Mutating an antibody Fv against an SCP2 domain-containing protein

The binder covers a surface made of one helix, several strands and two loops on an SCP2 domain-containing protein from Chloroflexota. Hydrophobic side chains on the helix and strands lie alongside charged and polar ones.

Target sequence, possibly one domain of the protein: MVTVTERAAQLLKEIQEGQEESAGKVVRLVSRGDRFEFAFDERREDDQVIQSGDTDVLLVGTDVSELLGDATIDSQDTPTGPRFTLSTQGESPA

Starting Fv: VH: QVQLVQSGAEVRKPGASTKVSCKASGYIFTSDYIHWVRQAPGQGLEWMGIIKPSNGATTYAQKLQGRVTMTRDTSTSTVYMELSSLRSEDTAVYYCARDIFLPPGDAFVIDYWGQGTLVTVSS VL: QSVLTQPSSVSGTPGQRVTISCSGSSSNNDIDDINWYQQLPGTAPKLLIYGNDYRLSGVPDRFSGSKSGTSASLAISGLQSEDEADYYCAATDLSLGAEVFGGGTKLTVL

This is the structural model for those sequences.
Amino acid sequence: MVTVTERAAQLLKEIQEGQEESAGKVVRLVSRGDRFEFAFDERREDDQVIQSGDTDVLLVGTDVSELLGDATIDSQDTPTGPRFTLSTQGESPA
Amino acid sequence: QVQLVQSGAEVRKPGASTKVSCKASGYIFTSDYIHWVRQAPGQGLEWMGIIKPSNGATTYAQKLQGRVTMTRDTSTSTVYMELSSLRSEDTAVYYCARDIFLPPGDAFVIDYWGQGTLVTVSS
Amino acid sequence: QSVLTQPSSVSGTPGQRVTISCSGSSSNNDIDDINWYQQLPGTAPKLLIYGNDYRLSGVPDRFSGSKSGTSASLAISGLQSEDEADYYCAATDLSLGAEVFGGGTKLTVL
């Protein structure tokens, strides 16, 4: 199951508000080979839909959910601003 | 697929400015960071700075403070690097590059590079 | 100001194991995870290893990274002629939010 922290959810809302191509769409976590990316997409029947308040902030397809298992999308503060991170649950989280 | 396509080679005189563009495609432009790195002929890689496209925030290498400006245009998914008061030692290939998406930690990891733009400074 | 030091050159013969060192020097000691890049002649750098020892998919398993303290190492076992390239280490100075590259190491395959 993919979890999104409140900090990361706020950033996802800002991404949706900041681009015209996002009209009527939500951010989707997509698999691109051995990496993940964000893309704008419409909701599908079997998606995990992550909400912050009453806003959809992330879509995760079943194929991506199975690849990730238990995972968290968070953000880290940097001197240039926040940036998204992905962590997976394991025996020794770093 | 992720692509970073840079503007073409330039020749400039000392004291002039150069502005290199880098157009991103294949991902959400505002979800990530773009670095600029240069390489003088026969020399190593030199990090120049980073820009956050969502809000335009920047951090520059201390050596280049006052001469470098990085900007972006979210409507065209393009970042720009402008270097002023050019000197012959600024002759280099200039790369834009994307930080790895969703890293496991707080360190930068540069994984997608543009093709490079040669800027030659000669009198 | 953070500095990463690499030897200027390393050489080996096909089949050998070679190592390239990367030593951190910083007034604030904020350098952590080391990334490794390969640059073939006339091309942009290519990420091989990040986070000290995480090898990217598609990178041969004869490439490996390690770190001990402020020193990191890229090892290439079973050296092949196509490994002849320049190699760079890099790290983030977390206090400045800046990336630092080492000076680069030219690997020659004899």
């Amino acid at each position: 199951m993919v979890t999104v922290t409140e900090r990361a959810a706020q950033l996802l809302k800002e991404i949706q508000e900041g681009q015209e191509e996002s009209a009527g769409k939500v951010v989707r976590l997509v698999s691109r080979g051995d990496r993940f990316e964000f893309a704008f997409d419409e909701r599908r029947e079997d998606d995990q839909v992550i909400q912050s308040g009453d806003t959809d902030v992330l879509l995760v397809g079943t194929d991506v959910s199975e690849l990730l298992g238990d995972a968290t999308i968070d953000s880290q503060d940097t001197p240039t601003g926040p940036r998204f991170t992905l962590s997976t649950q394991g025996e020794s989280p770093a | 697929q992720v692509q970073l396509v840079q503007s073409g080679a330039e020749v400039r005189k000392p004291g002039a400015s150069t502005k290199v563009s880098c157009k991103a495609s294949g991902y959400i432009f505002t979800s990530d960071y773009i670095h600029w790195v240069r390489q003088a002929p026969g020399q190593g890689l030199e990090w120049m700075g980073i820009i956050k496209p969502s809000n335009g925030a920047t951090t520059y290498a201390q050596k280049l403070q006052g001469r470098v400006t990085m900007t972006r245009d979210t409507s065209t998914s393009t970042v720009y690097m402008e270097l002023s008061s050019l000197r012959s030692e600024d002759t280099a290939v200039y790369y834009c590059a994307r930080d790895i998406f969703l890293p496991p930690g707080d360190a930068f990891v540069i994984d997608y590079w543009g093709q490079g733009t040669l800027v030659t400074v000669s009198s | 100001q953070s500095v990463l030091t690499q030897p200027s050159s390393v050489s080996g013969t096909p089949g050998q194991r070679v190592t390239i060192s990367c030593s951190g020097s910083s007034s604030n000691n904020d350098i952590d995870d080391i990334n490794w890049y390969q640059q073939l002649p006339g091309t942009a750098p290519k990420l091989l290893i990040y986070g000290n020892d995480y090898r990217l998919s598609g990178v041969p398993d004869r490439f490996s990274g390690s770190k001990s303290g402020t020193s990191a190492s890229l090892a290439i076992s079973g050296l092949q002629s196509e490994d002849e390239a320049d190699y760079y280490c890099a790290a983030t100075d977390l206090s400045l939010g800046a990336e630092v590259f080492g000076g680069g190491t030219k690997l020659t395959v004899l």

Numbering is sequential along each chain, without an antibody scheme. Binder residues carry VH or VL, and unprefixed residues belong to the target. All structures and binding outcomes here are computed predictions, not experimental findings.

At the start, CDR-H1 reaches from Ile15 and Phe38 to the Thr80 loop, which CDR-H2 also touches. CDR-H3 lies across the strands and forms salt bridges with Arg35, Glu37 and Arg83, while CDR-L2 meets Asp34.

1. Bottom line on VH I28N with VL S57H: far poorer predicted binding. VH Ile28 rests against Ile15, Val27, Phe38, Ala39 and Phe40, and VL Ser57 contacts Asp34. The candidate cannot be placed reliably. A polar amide plausibly suits that hydrophobic patch badly, though either mutation could be responsible.

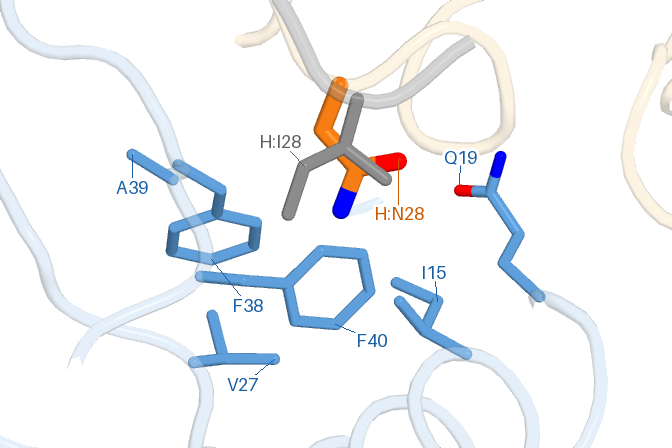
VH I28N overlaid on the earlier pose near Ile15, Phe38 and Phe40, with the old side chain gray, the new one orange and target residues blue. Here and below, any dashes link polar atoms that lie close in one sampled model; the description keeps to bonds found in a majority of the models.

2. Versus the starting design, the VH D106V and F108T candidate is probably the stronger binder. In CDR-H3, VH Thr108 hydrogen-bonds to Arg83 where phenylalanine only leaned on it. VH Val106 gives up the aspartate's contact with Gln76 and finds no steady partner. Either the new bond or the removed charge may help, and both mutations are kept.

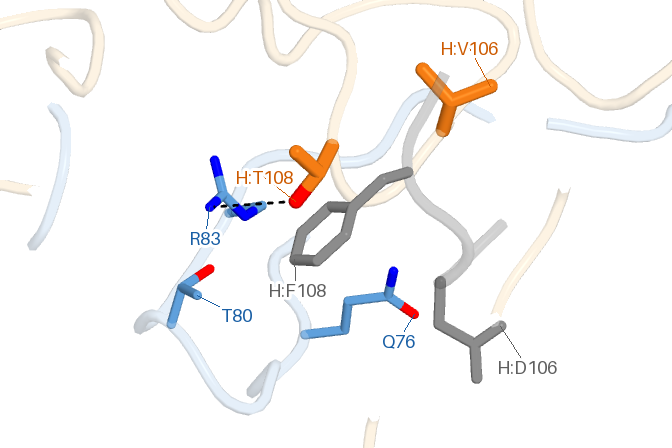
VH F108T and D106V with Gln76, Thr80 and Arg83.

3. Next evaluated are VH F29D and Y33D, predicted to bind far more weakly than the best design so far. The VH Phe29 backbone bonds to Gln19, while VH Tyr33 lies against Gly81 and Arg83 and bonds to the Pro82 backbone. No dependable pose emerges. Aspartate likely lacks the tyrosine's reach, and losing two rings may also unsettle CDR-H1.

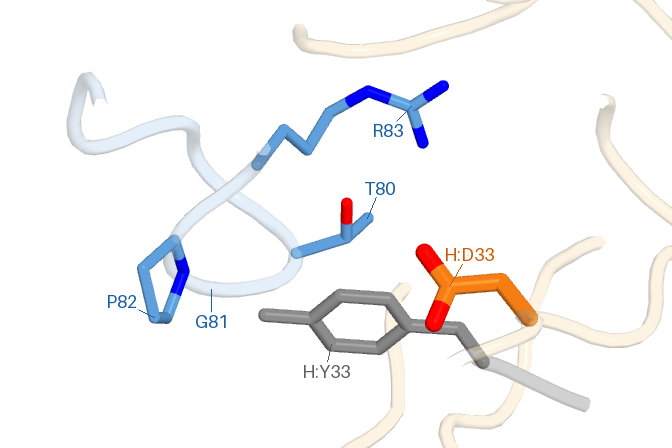
VH Y33D beside Thr80, Gly81, Pro82 and Arg83.

4. Were the binder to take on VH I28L and T30G, the expected result would be weaker binding. VH Leu28 keeps the hydrophobic contacts and adds Val27. VH Gly30, however, only grazes Ile15, where threonine hydrogen-bonds to both Gln19 and the Ile15 backbone. The lost grip on the helix end is the likelier cause.

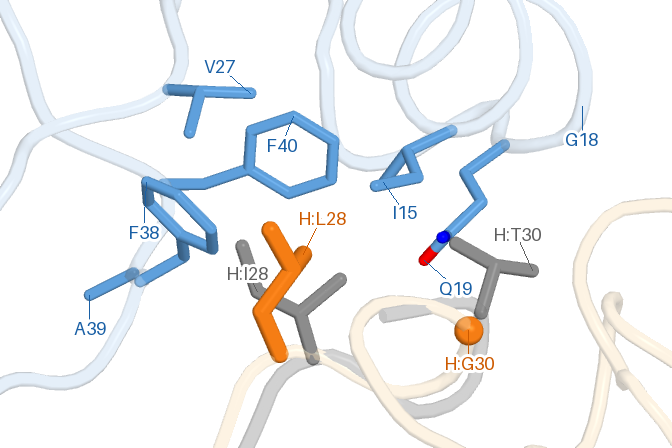
VH I28L and T30G near Ile15, Gly18, Gln19 and Phe38.

5. Looking at VH S31I with G105W, the predicted verdict is unfavorable. VH Ile31 extends serine's Ile15 contact to Phe38 and Phe84, but VH Trp105 finds no lasting partner where glycine brushed Gln76. Contacts with Gln19 and Thr80 disappear elsewhere, suggesting that the added bulk disturbs the fit.

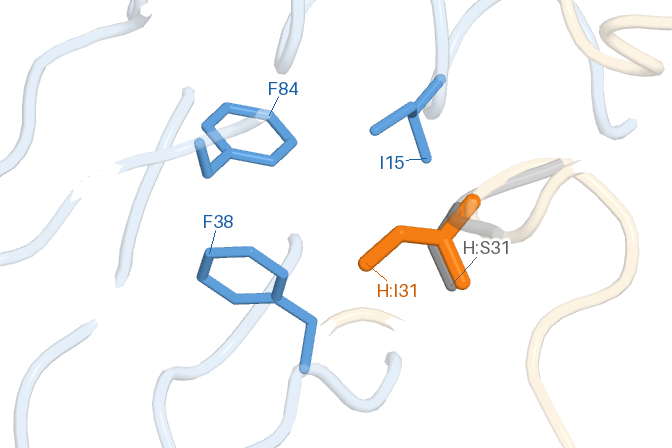
VH S31I among Ile15, Phe38 and Phe84.

6. The binder is modified through VH D99W, VH F101M and VL L56K, and its predicted affinity falls sharply. These remove the VH Asp99 salt bridge to Arg83 and the ring against Phe38 and Phe84, and put a charge near Asp34 and Arg35. The salt bridge is a reasonable suspect, but without a trustworthy pose the cause stays open.

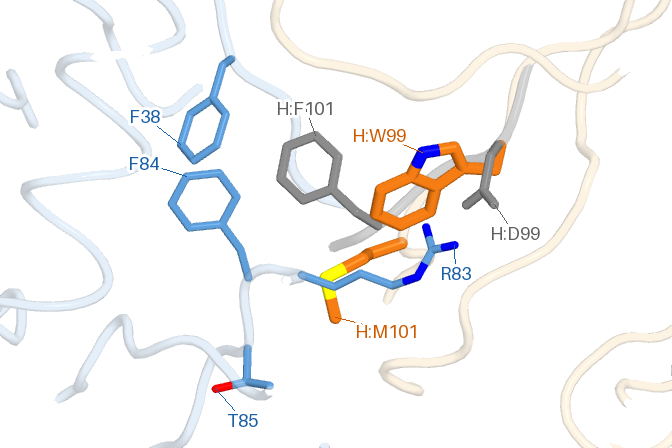
VH F101M and D99W overlaid on the earlier pose near Phe38, Arg83 and Phe84.

7. Bottom line on VH I50G, VH P103I and VL L56V: poorer modelled binding. VH Ile103 trades proline's slight touch on Leu86 for contact with Phe36 and a backbone bond to Asp34, while VL position 56 stays marginal. VH Gly50 loses Thr80 and VH Thr108 loses its Arg83 bond, which may outweigh those gains.

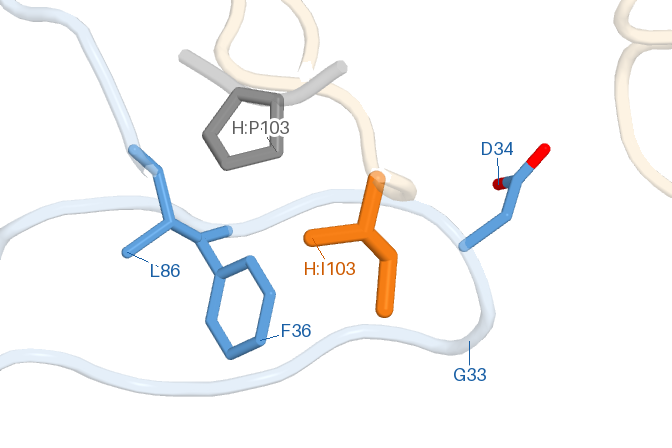
VH P103I with Asp34, Phe36 and Leu86.

8. Versus the best design so far, the VH T30I, F101V and G105S candidate is probably the stronger binder. VH Ile30 replaces threonine's hydrogen bonds with nonpolar contact along Ile15, Gly18 and Gln19, which may suit the helix better. The smaller VH Val101 keeps Phe38 and exchanges Phe84 for Glu37, and VH Ser105 remains peripheral. All three carry forward.

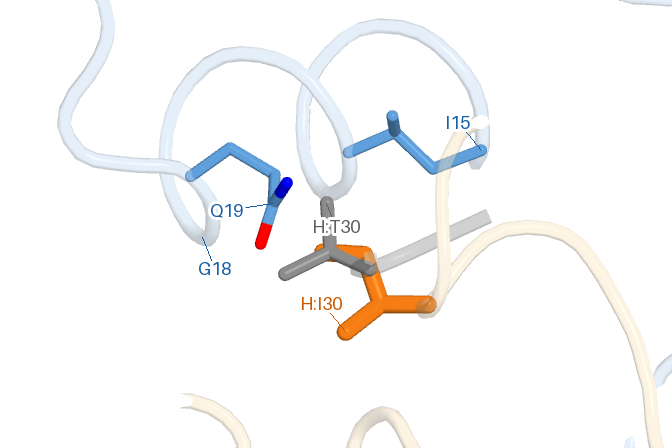
VH T30I against Ile15, Gly18 and Gln19.

9. Evaluated together, VH Y33H and V106E are predicted to bind far more weakly. VH His33 loses tyrosine's bonds to the Gly81 and Pro82 backbones. VH Val106 by now sits against Gln76 and Thr78 with a backbone bond to Arg83, whereas glutamate hardly engages. Both mutations appear to loosen the hold around the same target loop.

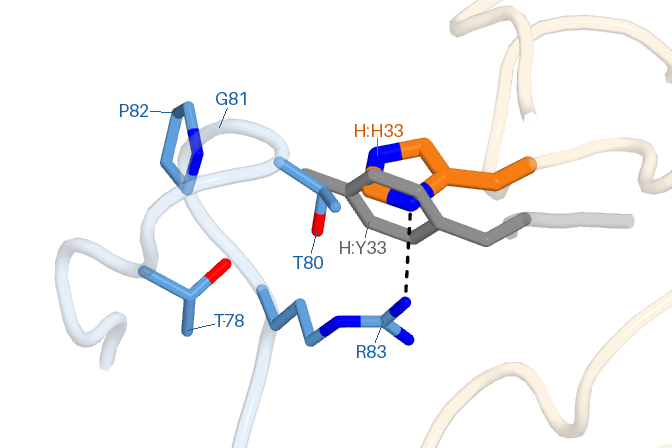
VH Y33H beside Thr80, Gly81, Pro82 and Arg83.

10. Were the binder to adopt VH D99Q and L102V, a large loss of binding would be expected. Neutral glutamine cannot replace the salt bridge to Arg83, and valine shortens a side chain spanning Phe36, Glu37, Phe38, Phe84 and Leu86. Either could matter, and the modelled placement is too uncertain to tell.

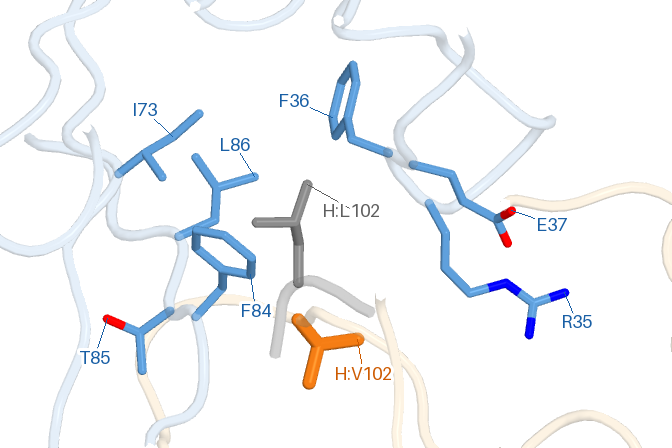
VH L102V overlaid on the earlier pose near Phe36, Phe84 and Leu86.

11. Looking at VH I30T and V101F, the computed verdict is unfavorable. VH Thr30 regains its bond to the Ile15 backbone, and VH Phe101 meets Phe36, Phe84 and Thr85 in place of Glu37 and Phe38. Since VH Ser105 stays, this reversal suggests that at least one of the other two mutations contributes to the gain in candidate 8.

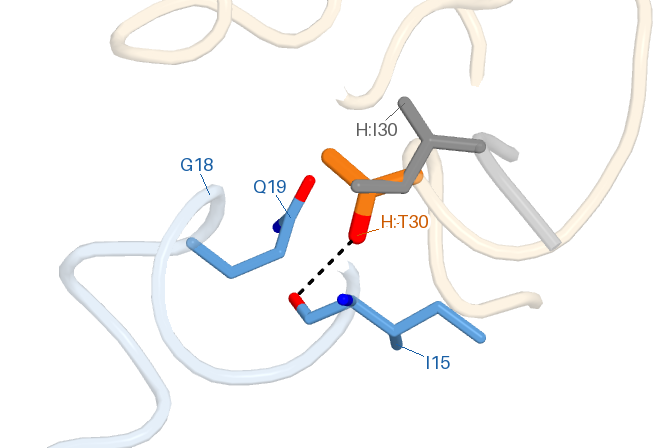
VH I30T against Ile15, Gly18 and Gln19.

12. With VH R98Y and VL G97R modifying the binder, predicted affinity drops steeply. VH Tyr98 forfeits the salt bridge to Glu37. VL Arg97, in CDR-L3, bonds to the backbone of Pro79, which glycine only skimmed. The pose shifts and VH Ile28 leaves Phe38 and Ala39, so the new bond seems poor compensation.

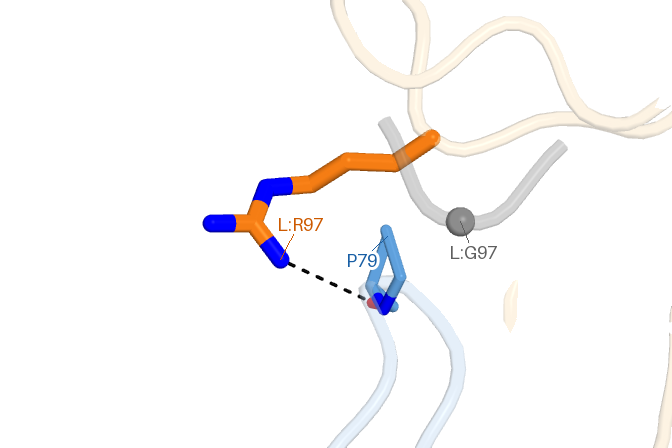
VL G97R at Pro79, with the old binder overlaid on the new pose.

13. Bottom line on VH Y33H with R98K: poorer predicted binding. VH Lys98 preserves the Glu37 salt bridge. VH His33 bonds to Thr80 instead of Gly81 and Pro82, and VH Thr59 loses its own Thr80 bond. As in candidate 9, histidine seems an incomplete substitute for tyrosine, although neither candidate isolates it.

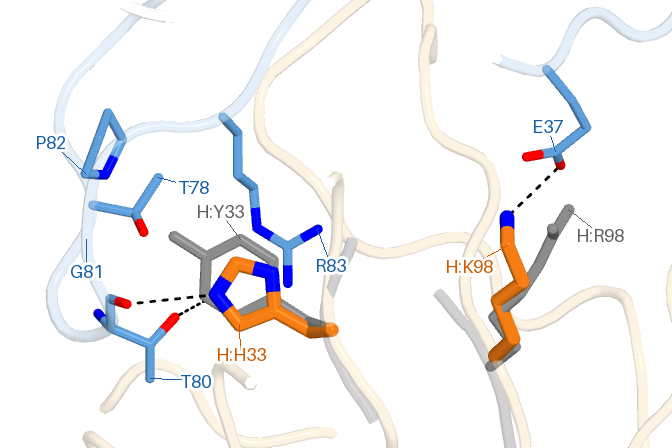
VH Y33H and R98K with Glu37, Thr80 and Arg83.

14. Versus the best design so far, the VH V106D and D111V candidate is probably the weaker binder. VH Asp106 keeps Gln76 and the backbone bond to Arg83 but lets go of Thr78. VH Val111 scarcely reaches Arg35, and losing the salt bridge there plausibly contributes.

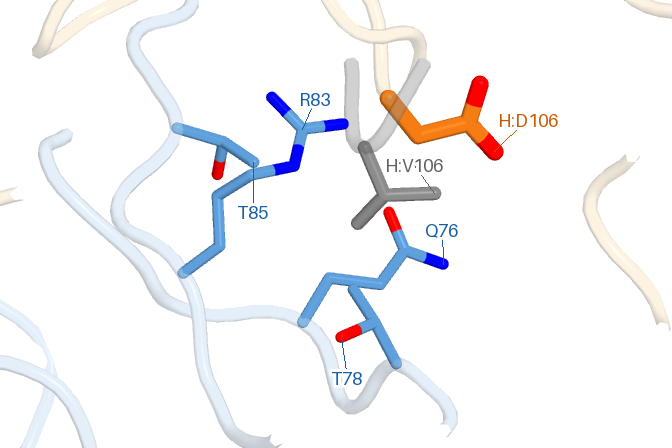
VH V106D near Gln76, Thr78 and Arg83.

15. On evaluation, the VH V101Y and V106Q candidate is predicted to bind much more weakly. VH Tyr101 adds bonds to the Phe36 and Phe84 backbones, but neighboring VH Leu102 loses Phe36 and Glu37. VH Gln106 leaves Gln76, Thr78 and Arg83 for Ser87. The larger side chains may displace CDR-H3.

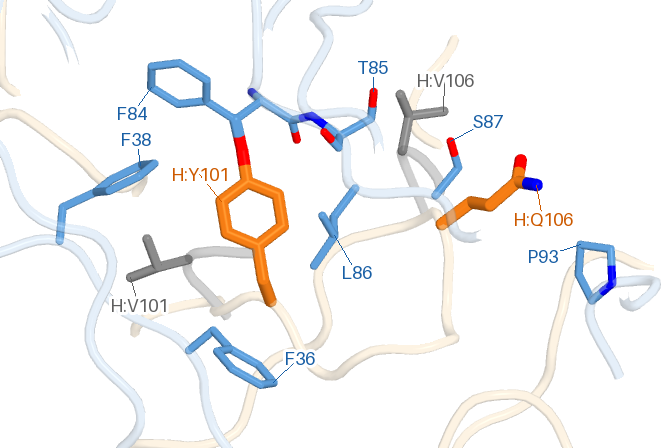
VH V101Y and V106Q near Phe36, Phe84 and Ser87, with the old binder overlaid on the new pose.

16. Were the binder to take on VH D32Y and K52Y, the predicted result would be improved binding. VH Asp32 has no stable partner, whereas tyrosine hydrogen-bonds to Glu37 and the Phe38 backbone. VH Tyr52 rests on Pro82, as lysine did. A longer, neutral donor near acidic Glu37 is a plausible explanation, though the two mutations are not separated. Both are kept.

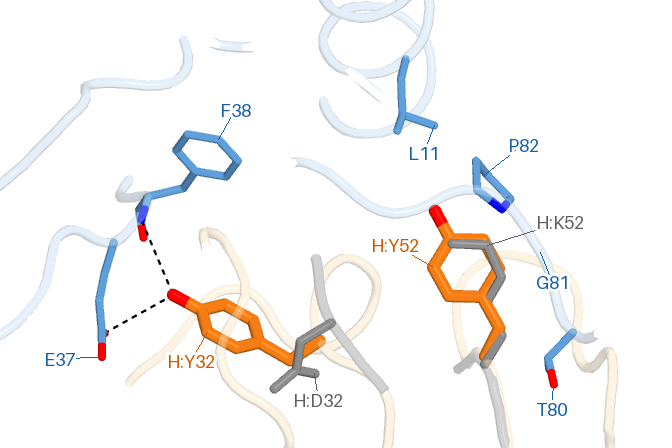
VH K52Y and D32Y with Glu37, Phe38 and Pro82.

17. Looking at VH T59D with VL S57A, the modelled verdict is unfavorable. VL Ala57 retains serine's contacts with Asp34. VH Asp59 still touches Thr80 but no longer hydrogen-bonds to it, and two CDR-H3 backbone bonds to Arg83 vanish. This points tentatively to the VH mutation.

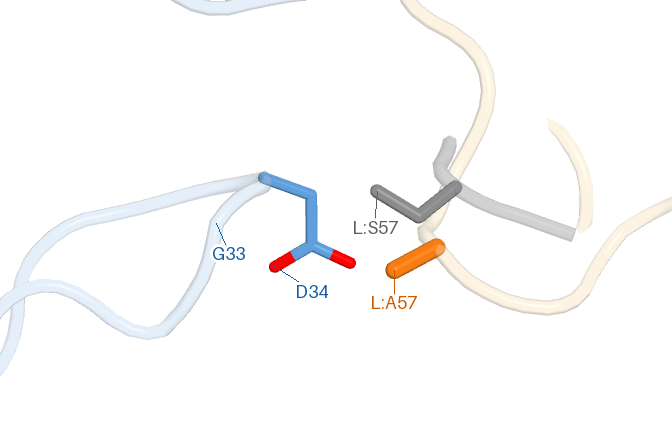
VL S57A beside Gly33 and Asp34.

18. The binder is modified through VH S31A and P103Y, and its predicted affinity rises. VH Ala31 touches Ile15 as serine did, and VH Tyr103 keeps proline's backbone bond to Leu86. These unchanged contacts do not explain the gain. Both mutations are kept.

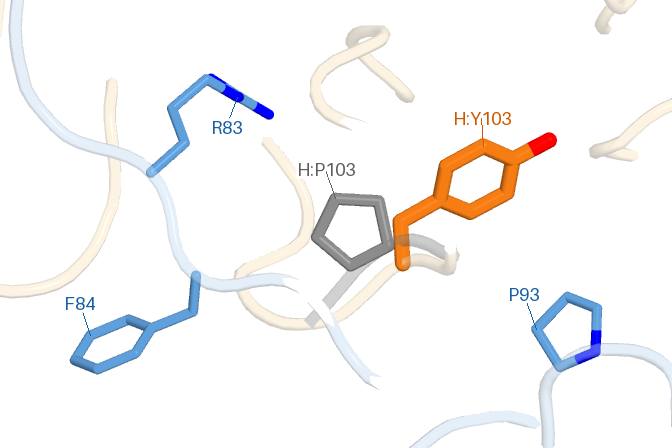
VH P103Y near Arg83, Phe84 and Pro93.

Candidate 18 is the best design overall, with a confidently modelled interface and far better predicted binding than the start. It carries VH T30I, S31A, D32Y, K52Y, F101V, P103Y, G105S, D106V and F108T, with VL unchanged.

Final Fv: VH: QVQLVQSGAEVRKPGASTKVSCKASGYIFIAYYIHWVRQAPGQGLEWMGIIYPSNGATTYAQKLQGRVTMTRDTSTSTVYMELSSLRSEDTAVYYCARDIVLYPSVATVIDYWGQGTLVTVSS VL: QSVLTQPSSVSGTPGQRVTISCSGSSSNNDIDDINWYQQLPGTAPKLLIYGNDYRLSGVPDRFSGSKSGTSASLAISGLQSEDEADYYCAATDLSLGAEVFGGGTKLTVL

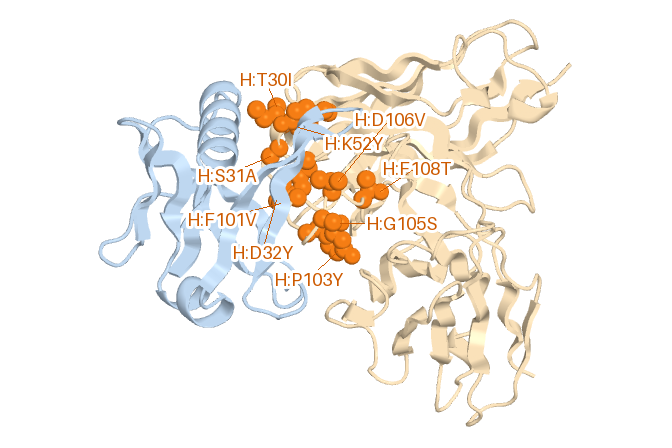
The final complex, with the target pale blue, the binder pale orange and side chains that differ from the start as orange spheres.

Because the mutations come in groups, preferences at single positions are inferences. Along the helix and nearby strands, the predictions favor nonpolar side chains of modest size: VH Ile28 on Phe38 and Phe40, VH Ile30 and VH Ala31 on Ile15, VH Val101 and VH Leu102 around Phe38, and VH Val106 by Thr78. They favor tyrosines at VH 32 and 33 that reach the target's backbone, with VH Tyr52 on Pro82 and both VH Ile50 and VH Thr59 on Thr80. They also favor keeping three charge pairs: VH Arg98 with Glu37, VH Asp99 with Arg83, and VH Asp111 with Arg35.

Predicted binding suffers in candidates that break those pairs, shorten VH Tyr33, make VH 28 or 106 polar, put glycine at VH 30 or 50, or return an aromatic ring to VH 101. Extra contacts are best avoided when they come at the expense of these anchors.